The site on this target, a ParB N-terminal domain-containing protein from Coriobacteriia, posed a problem of mixed chemistry. Acidic and basic side chains lay among nonpolar ones on a surface of helices, loops and strand, so a binder had to cover greasy patches without leaving charges unpaired. Every structure and outcome described here is a computed prediction, untested by experiment.

Target sequence: MLISDIIPYDRNARHNERAIPKVAESIREFGLRGTIGLESRENPVIVFGHTRVAACKSLGWTEIPDSKIEFCDDLTPDQIRLARARIPRA

Starting nanobody (VHH) sequence: QVQLVETGGGLVQTGGSLRLSCKASGRTSRFYAMGWFRQAPGKERDFVAKIILDDDSTTYADSVKGRFTISRDNASNMVYLLMNNLKPEDTAVYYCAAALADDDDLTEPEDYVYWGQGTQVTVSS

Predicted structure:
């Protein structure tokens, strides 16, 4: 799947930016592990994996292997909310 | 379906040791981190330890540092909590949990999507 087709969730968490270099180094060393979760094929908004997608992009990747993409048709709305990045509590 | 199942709880004397196990099954490729939380009677669920599955980095609550060790088996979907030098204040129900988000601190219960049913640990004086 082209990274340009993946839609970031518009609730940007500060943790994403800080974690990108560390996650990118892990991907460079070991490859992309685990899966990236998207809402659906028709609406490929990220549910989980924002940092890994951003890290792949920072490494110059243009695609994420289809084997690393999941669609989250089995998650409830509450589970999707919990899977997404949140602003840290005070 | 994702399931997390804790085992290894029980009754132990002060100064004793236990090893908890958590077996994950189902769509576990979505997990970014796994962790342990505990809840004593009348208290909130508190962070104990987590492990990031990409690089095996670990984080511990201050109250358990040096006594507890989280680990995992890369080939199996198993996460362990080795608890040494147990104290009566460690008495709680211990929960295994899994998180999907890769941009949180993952030290709060609401950061975790999947939960086990819990296993009781009782430390007698």
């Amino acid at each position: 799947m082209l990274i340009s087709d993946i839609i970031p969730y518009d609730r940007n968490a500060r943790h994403n930016e800080r974690a990108i270099p560390k996650v990118a180094e892990s991907i460079r060393e070991f490859g992309l592990r685990g899966t990236i979760g998207l809402e659906s094929r028709e609406n490929p908004v990220i549910v989980f994996g924002h940092t890994r997608v951003a890290a792949c992009k920072s490494l110059g990747w243009t695609e994420i292997p289809d084997s690393k993409i999941e669609f989250c048709d089995d998650l409830t709305p509450d589970q999707i909310r919990l899977a997404r990045a949140r602003i840290p509590r005070a | 379906q994702v399931q997390l199942v804790e085992t290894g709880g029980g009754l132990v004397q002060t100064g004793g040791s236990l090893r908890l196990s958590c077996k994950a099954s189902g769509r576990t490729s979505r997990f970014y981190a796994m962790g342990w939380f505990r809840q004593a009677p009348g208290k909130e669920r508190d962070f104990v330890a987590k492990i990031i599955l990409d690089d095996d980095s670990t984080t511990y609550a201050d109250s358990v540092k040096g006594r507890f060790t989280i680990s995992r088996d890369n080939a199996s979907n198993m996460v362990y909590l080795l608890m040494n030098n147990l104290k009566p204040e460690d008495t709680a129900v211990y929960y295994c949990a899994a998180a999907l988000a890769d941009d949180d601190d993952l030290t709060e219960p609401e950061d975790y999507v999947y939960w086990g049913q819990g296993t009781q640990v009782t430390v007698s004086s």

Residues were numbered sequentially along each chain, not by an antibody scheme. In CDR1, the binder's R27 and R30 faced acidic target residues, and S29 hydrogen-bonded to target T35. In CDR3, L100 and V113 made nonpolar contacts, while D102, E110 and D111 paired with target arginines. All mutations were in the binder, and each round was compared with the parent sequence, the best design up to that point.

## Round 1

D55→E, D105→L and Y114→G sharply decreased predicted affinity. In the parent sequence, D55 (CDR2) only grazed target K22 and S26, Y114 (CDR3) brushed target L75 and Q79, and D105 (CDR3) had no lasting partner. The variant could not be placed confidently, which these faint contacts did not explain.

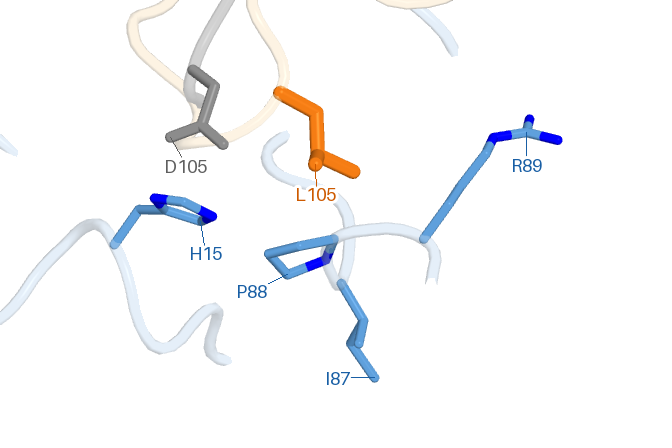
D105→L is overlaid on the parent pose near target H15, I87, P88 and R89, with the old side chain gray, the new one orange and the target blue. Here and below, any dashes link polar atoms that lie close in one sampled model; only those that persist from model to model count as bonds in the text.

## Round 2

Predicted affinity decreased steeply with L100→M, E110→W and Y114→P, all in CDR3. L100 had rested against target F48 and A83, E110 had engaged target R86 and R89, and Y114 had been peripheral. No reliable pose emerged. A bulky indole or a backbone-constraining proline may have disturbed the loop.

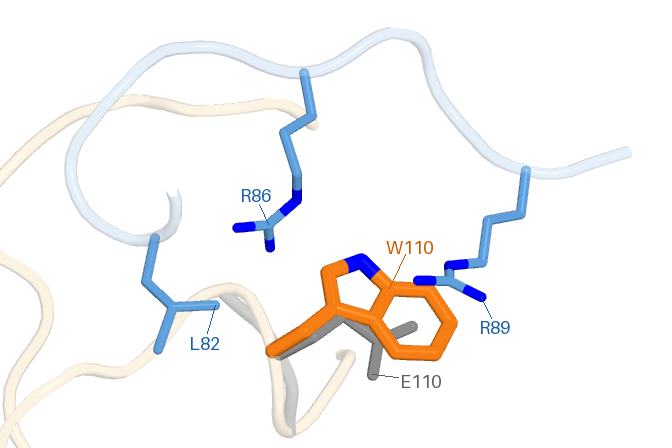
E110→W is overlaid on the parent pose beside target L82, R86 and R89.

## Round 3

Combining R30→L, D54→L and A101→F produced a large decrease in predicted affinity. The binder's R30 had lain against target F48 and formed salt bridges with E70 and D74, whereas D54 (CDR2) and A101 (CDR3) made only glancing contacts. Leucine could not replace those bridges, one plausible reason why the pose became uncertain.

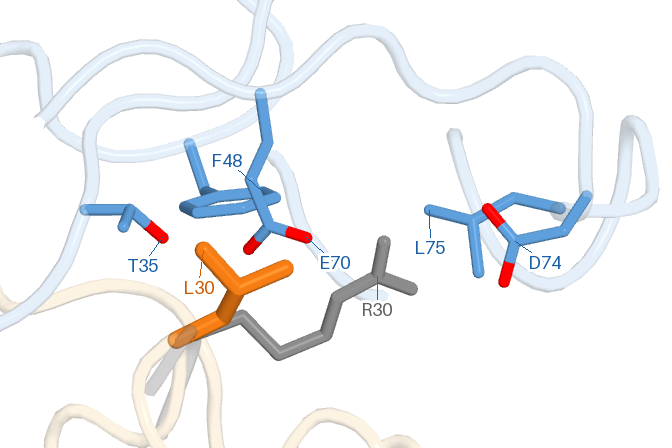
R30→L is overlaid on the parent pose among target F48, E70 and D74.

## Round 4

With R30→I, A33→S and L106→G, predicted affinity decreased greatly. Neither A33 (CDR1) nor L106 (CDR3) had touched the target consistently, making the charge of R30 the most evident loss. The variant's position was unresolved, however, and effects on the binder's own loop shapes remained possible.

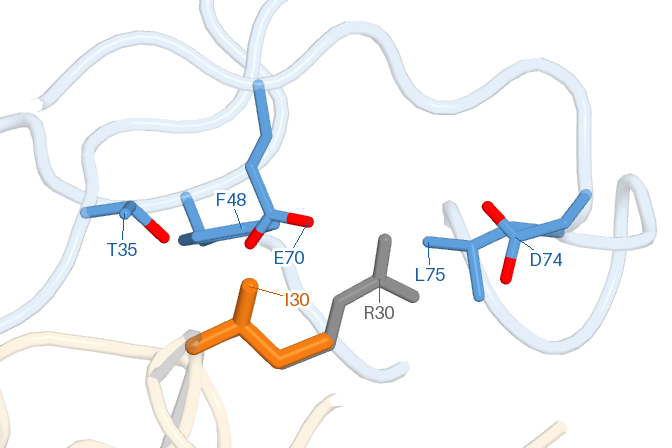
R30→I is superimposed on the parent pose near target F48, E70 and D74.

## Round 5

Y32→F and D103→T decreased predicted affinity by a wide margin. Y32 (CDR1) had skimmed target V23 and R52, and D103 (CDR3) had skimmed target N16 and A85. The mutations removed a hydroxyl and a charge, but the contacts offered no clear reason why a dependable pose was lost.

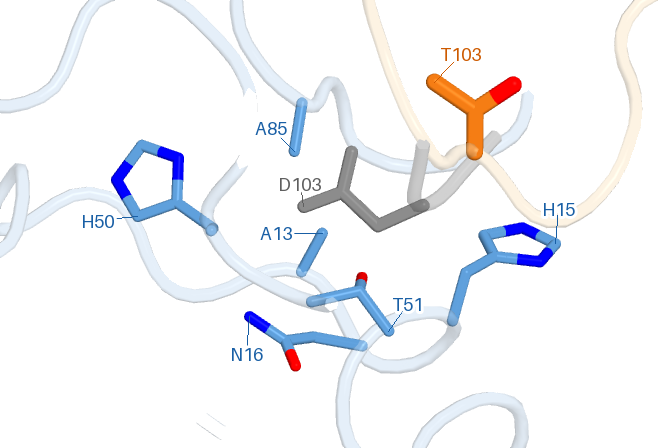
D103→T is overlaid on the parent pose near target N16, T51 and A85.

## Round 6

A large decrease in predicted affinity followed S29→R, L53→T and D103→Y. S29 had hydrogen-bonded through its backbone to target T35, while L53 (CDR2) and D103 were marginal. Such bonds require close approach, which a long arginine might have obstructed, though no trustworthy complex was available to show this.

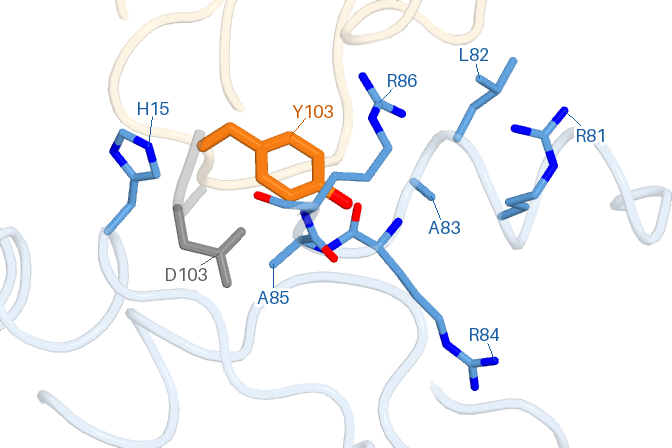
D103→Y is superimposed on the parent pose near target H15, R84, A85 and R86.

## Round 7

L100→Y with D104→L decreased predicted affinity severely. D104 (CDR3) had lacked a stable partner, but L100 had occupied the nonpolar patch at target F48 and A83. The variant found no convincing pose, perhaps because a rigid ring with a polar tip fitted that patch poorly.

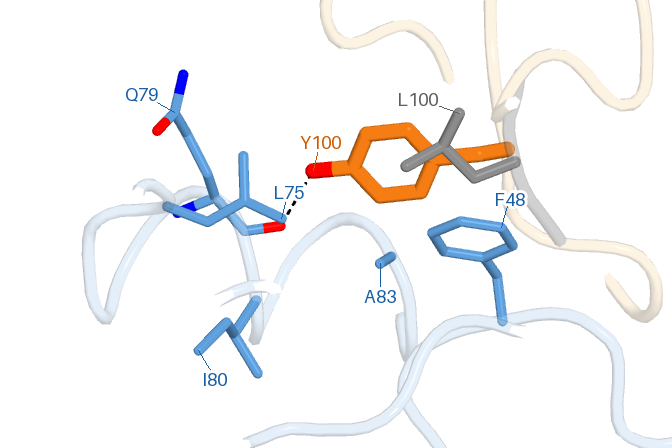
L100→Y is shown beside target F48, L75 and A83.

## Round 8

For R30→L and L100→M, predicted affinity decreased heavily. Both original residues had contacted target F48, and the new complex could not be modelled with confidence. Methionine preserved nonpolar character, whereas leucine gave up the bridges to target E70 and D74. This pointed to R30 without isolating it.

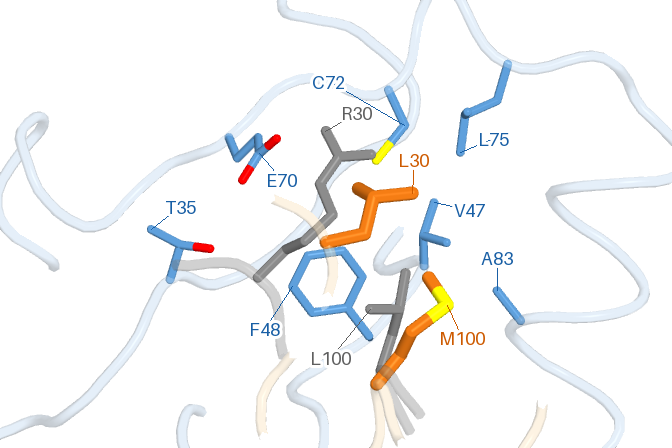
R30→L and L100→M are shown around target F48, E70 and A83.

## Round 9

D54→L and L100→M increased predicted affinity, and the variant became the parent sequence. D54 had hovered at the edge of target S26, R33 and R52. L54 instead nestled against S26, I27 and R33 and hydrogen-bonded to R33 through its backbone. Next to it, the binder's D55 gained a hydrogen bond to target S26 and contact with S26 and F30. M100 kept the contacts with target F48 and A83 and added a backbone hydrogen bond to R52.

Leucine probably suited the nonpolar surface around target I27 better than a carboxylate, which is costly to strip of water. The two mutations could not be credited separately, but both had earlier accompanied R30→L, which strengthened the case for keeping that arginine.

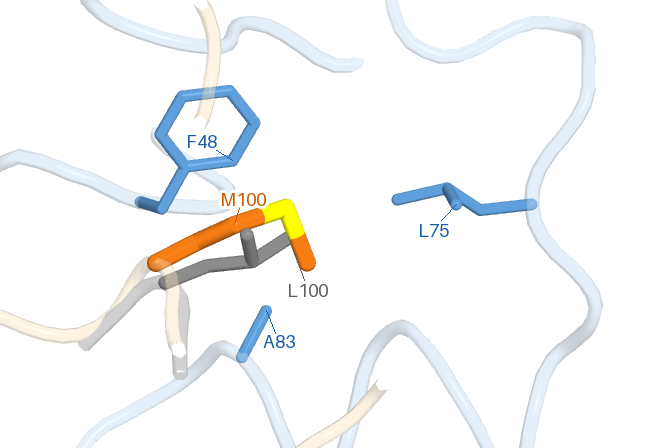
L100→M is shown against target F48, L75 and A83.

## Round 10

R27→Y, Y32→M and D103→N led to a steep decrease in predicted affinity. In the new parent sequence, R27 bridged to target E70, D73 and D74, Y32 leaned on target R52, and D103 contacted target A85. Removing a positive charge from that acidic cluster, or an aromatic ring from beside R52, could have accounted for the uncertain pose.

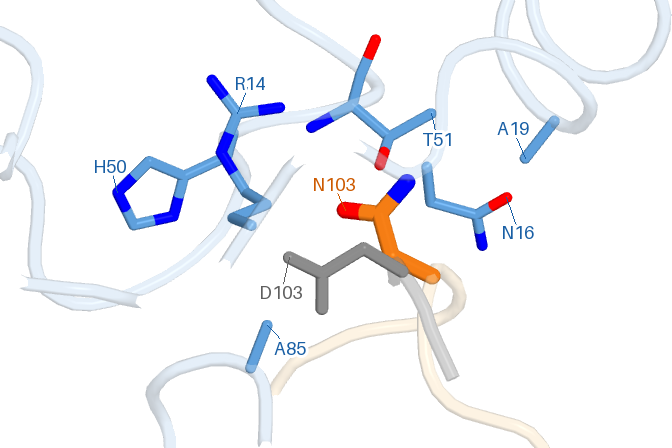
D103→N is overlaid on the parent pose near target N16, T51 and A85.

## Round 11

Predicted affinity decreased with L54→A, D55→E and D105→I. A54 retained its interactions with target R33 but no longer reached S26 or I27. The longer E55 lost the hydrogen bond to target S26 and only brushed S26 and F30. The binder's M100 lost its hydrogen bond to target R52, and D102 its close packing there. New contacts from I105 and D111 to target R86 did not compensate, suggesting that a snug CDR2 fit mattered more.

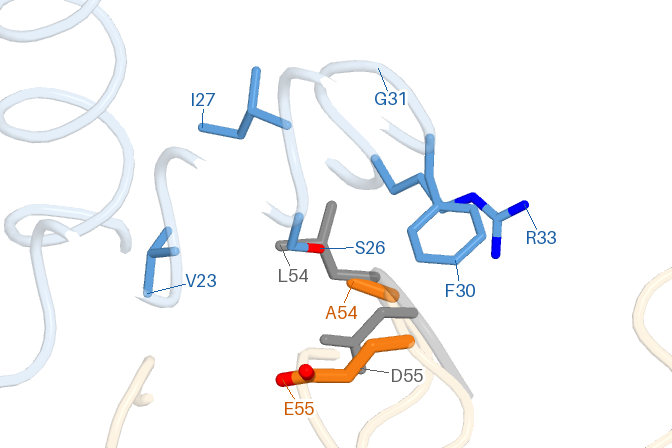
L54→A and D55→E are shown facing target S26, I27, F30 and R33.

## Round 12

Y32→V, A101→D and D102→S greatly decreased predicted affinity. D102 had fitted against target G49, T51 and R52, with several hydrogen bonds and a salt bridge to R52. Serine lacked its charge, valine removed the Y32 ring from the same arginine, and A101→D put a carboxylate near nonpolar target A83. Any of these might have explained the absence of a credible pose.

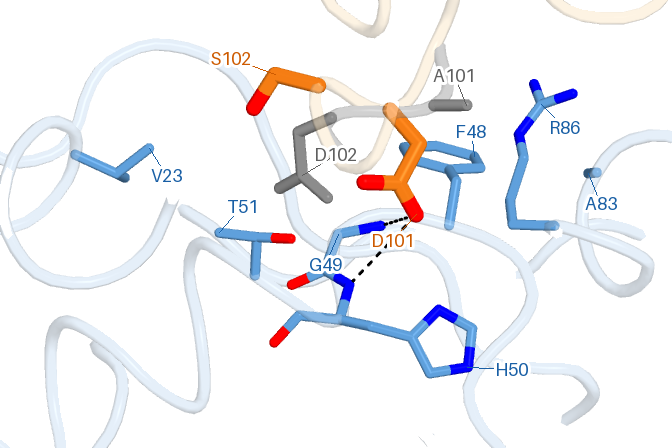
D102→S and A101→D are shown near target G49, H50, T51 and A83.

## Round 13

R27→M and D102→Q brought a large decrease in predicted affinity and left the binder's placement in doubt. Each neutralized a salt-bridging residue, R27 opposite the target's acidic cluster and D102 opposite target R52. Glutamine could still accept hydrogen bonds, but was probably too long and, being uncharged, less suited to the target's backbone NH groups.

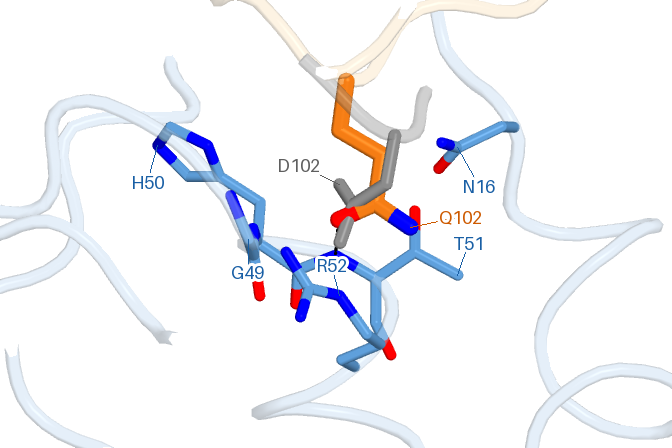
D102→Q is shown beside target G49, H50, T51 and R52.

## Round 14

Predicted affinity increased with D55→N and D103→N, and both entered the parent sequence. N55 kept the hydrogen bond to target S26 and the contacts with S26 and F30. N103 loosened its contact with target A85, only grazing it, H15 and N16. The contacts did not explain the gain, though neutral amides may have been easier to bury than carboxylates. The result suggested that the loss in round 10 arose from R27→Y or Y32→M.

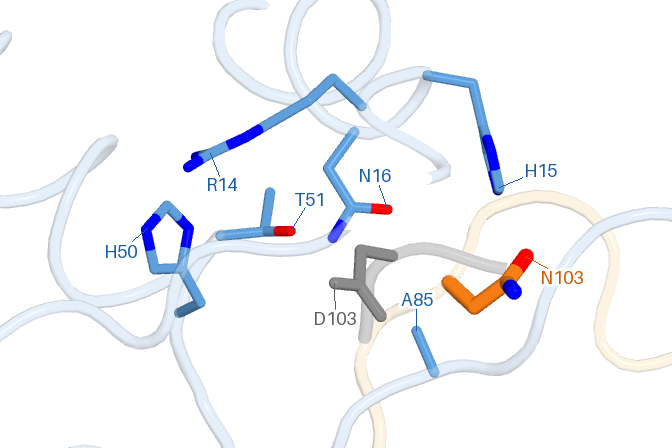
D103→N is shown near target H15, N16 and A85.

## Round 15

D102→P and D104→P decreased predicted affinity drastically. D104 still had no regular partner, but proline at 102 lacked both the carboxylate and the backbone NH available to bond with the target around T51. Two prolines may also have distorted CDR3, and no well-defined pose was found.

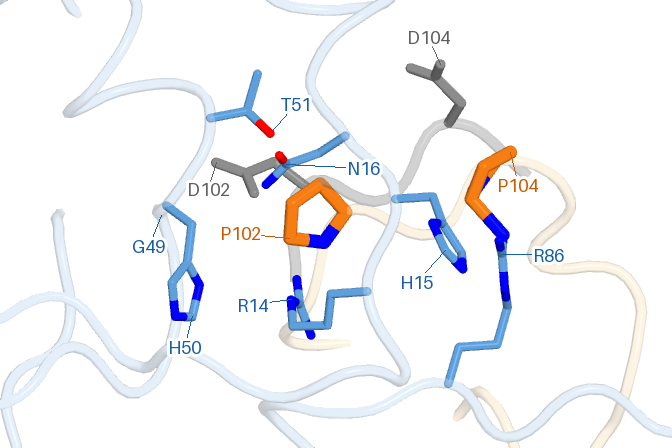
D102→P and D104→P are shown near target N16, G49, H50 and T51.

## Round 16

D104→R, E110→K and V113→L increased predicted affinity and were retained. Where D104 had been idle, R104 hydrogen-bonded to the backbone of target L82, A83 and A85 and lay against A85. Carbonyls exposed at the end of a helix are good partners for arginine, making this the likeliest source of the gain, although it was not tested alone.

E110 had by now only brushed target L82, and K110 did the same. L113 kept contact with target Q79 but lost L82 and A83. The binder's D102 added a hydrogen bond to the backbone of target H50.

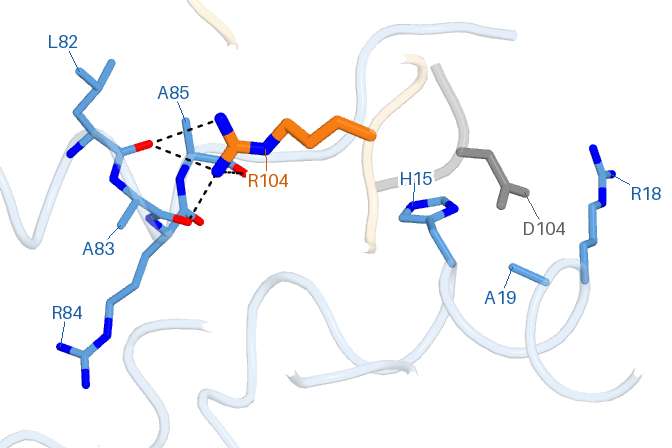
D104→R is shown beside target L82, A83, R84 and A85.

## What the predictions favored

The best design carried D54→L, D55→N, L100→M, D103→N, D104→R, E110→K and V113→L. It had a confidently modelled interface and much higher predicted affinity than the starting nanobody.

Final sequence: QVQLVETGGGLVQTGGSLRLSCKASGRTSRFYAMGWFRQAPGKERDFVAKIILLNDSTTYADSVKGRFTISRDNASNMVYLLMNNLKPEDTAVYYCAAAMADNRDLTEPKDYLYWGQGTQVTVSS

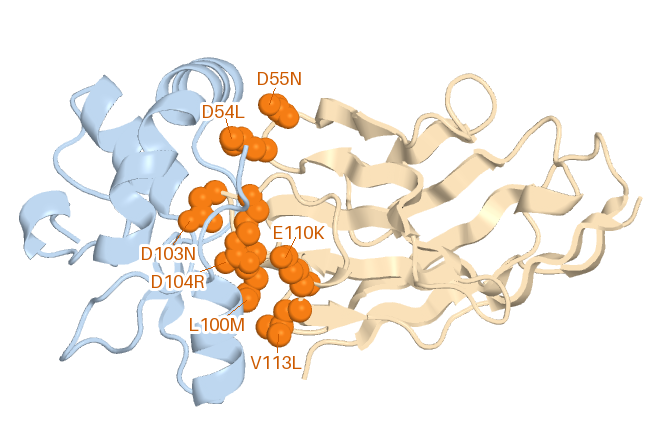
The final complex is shown with the target pale blue, the binder pale orange and the mutated side chains as orange spheres.

Because mutations always came in groups, preferences at single positions remained inferences. In CDR1, the predictions favored arginines at 27 and 30 facing target E70, D73 and D74, a small S29 against target T35, and Y32 beside target R52. In CDR2, they favored leucine at 54 to reach target I27 and a short, neutral amide at 55 for target S26. In CDR3, they favored a flexible nonpolar residue at 100 against target F48, aspartate at 102 for target H50, T51 and R52, and arginine at 104 for the target backbone at L82, A83 and A85.

The predictions argued against neutralizing binder R27, R30 or D102, replacing Y32, shrinking L54, lengthening position 55 or placing prolines in CDR3. Overall, they favored keeping well-paired charges and replacing loosely engaged aspartates with side chains matched to the nearby target surface.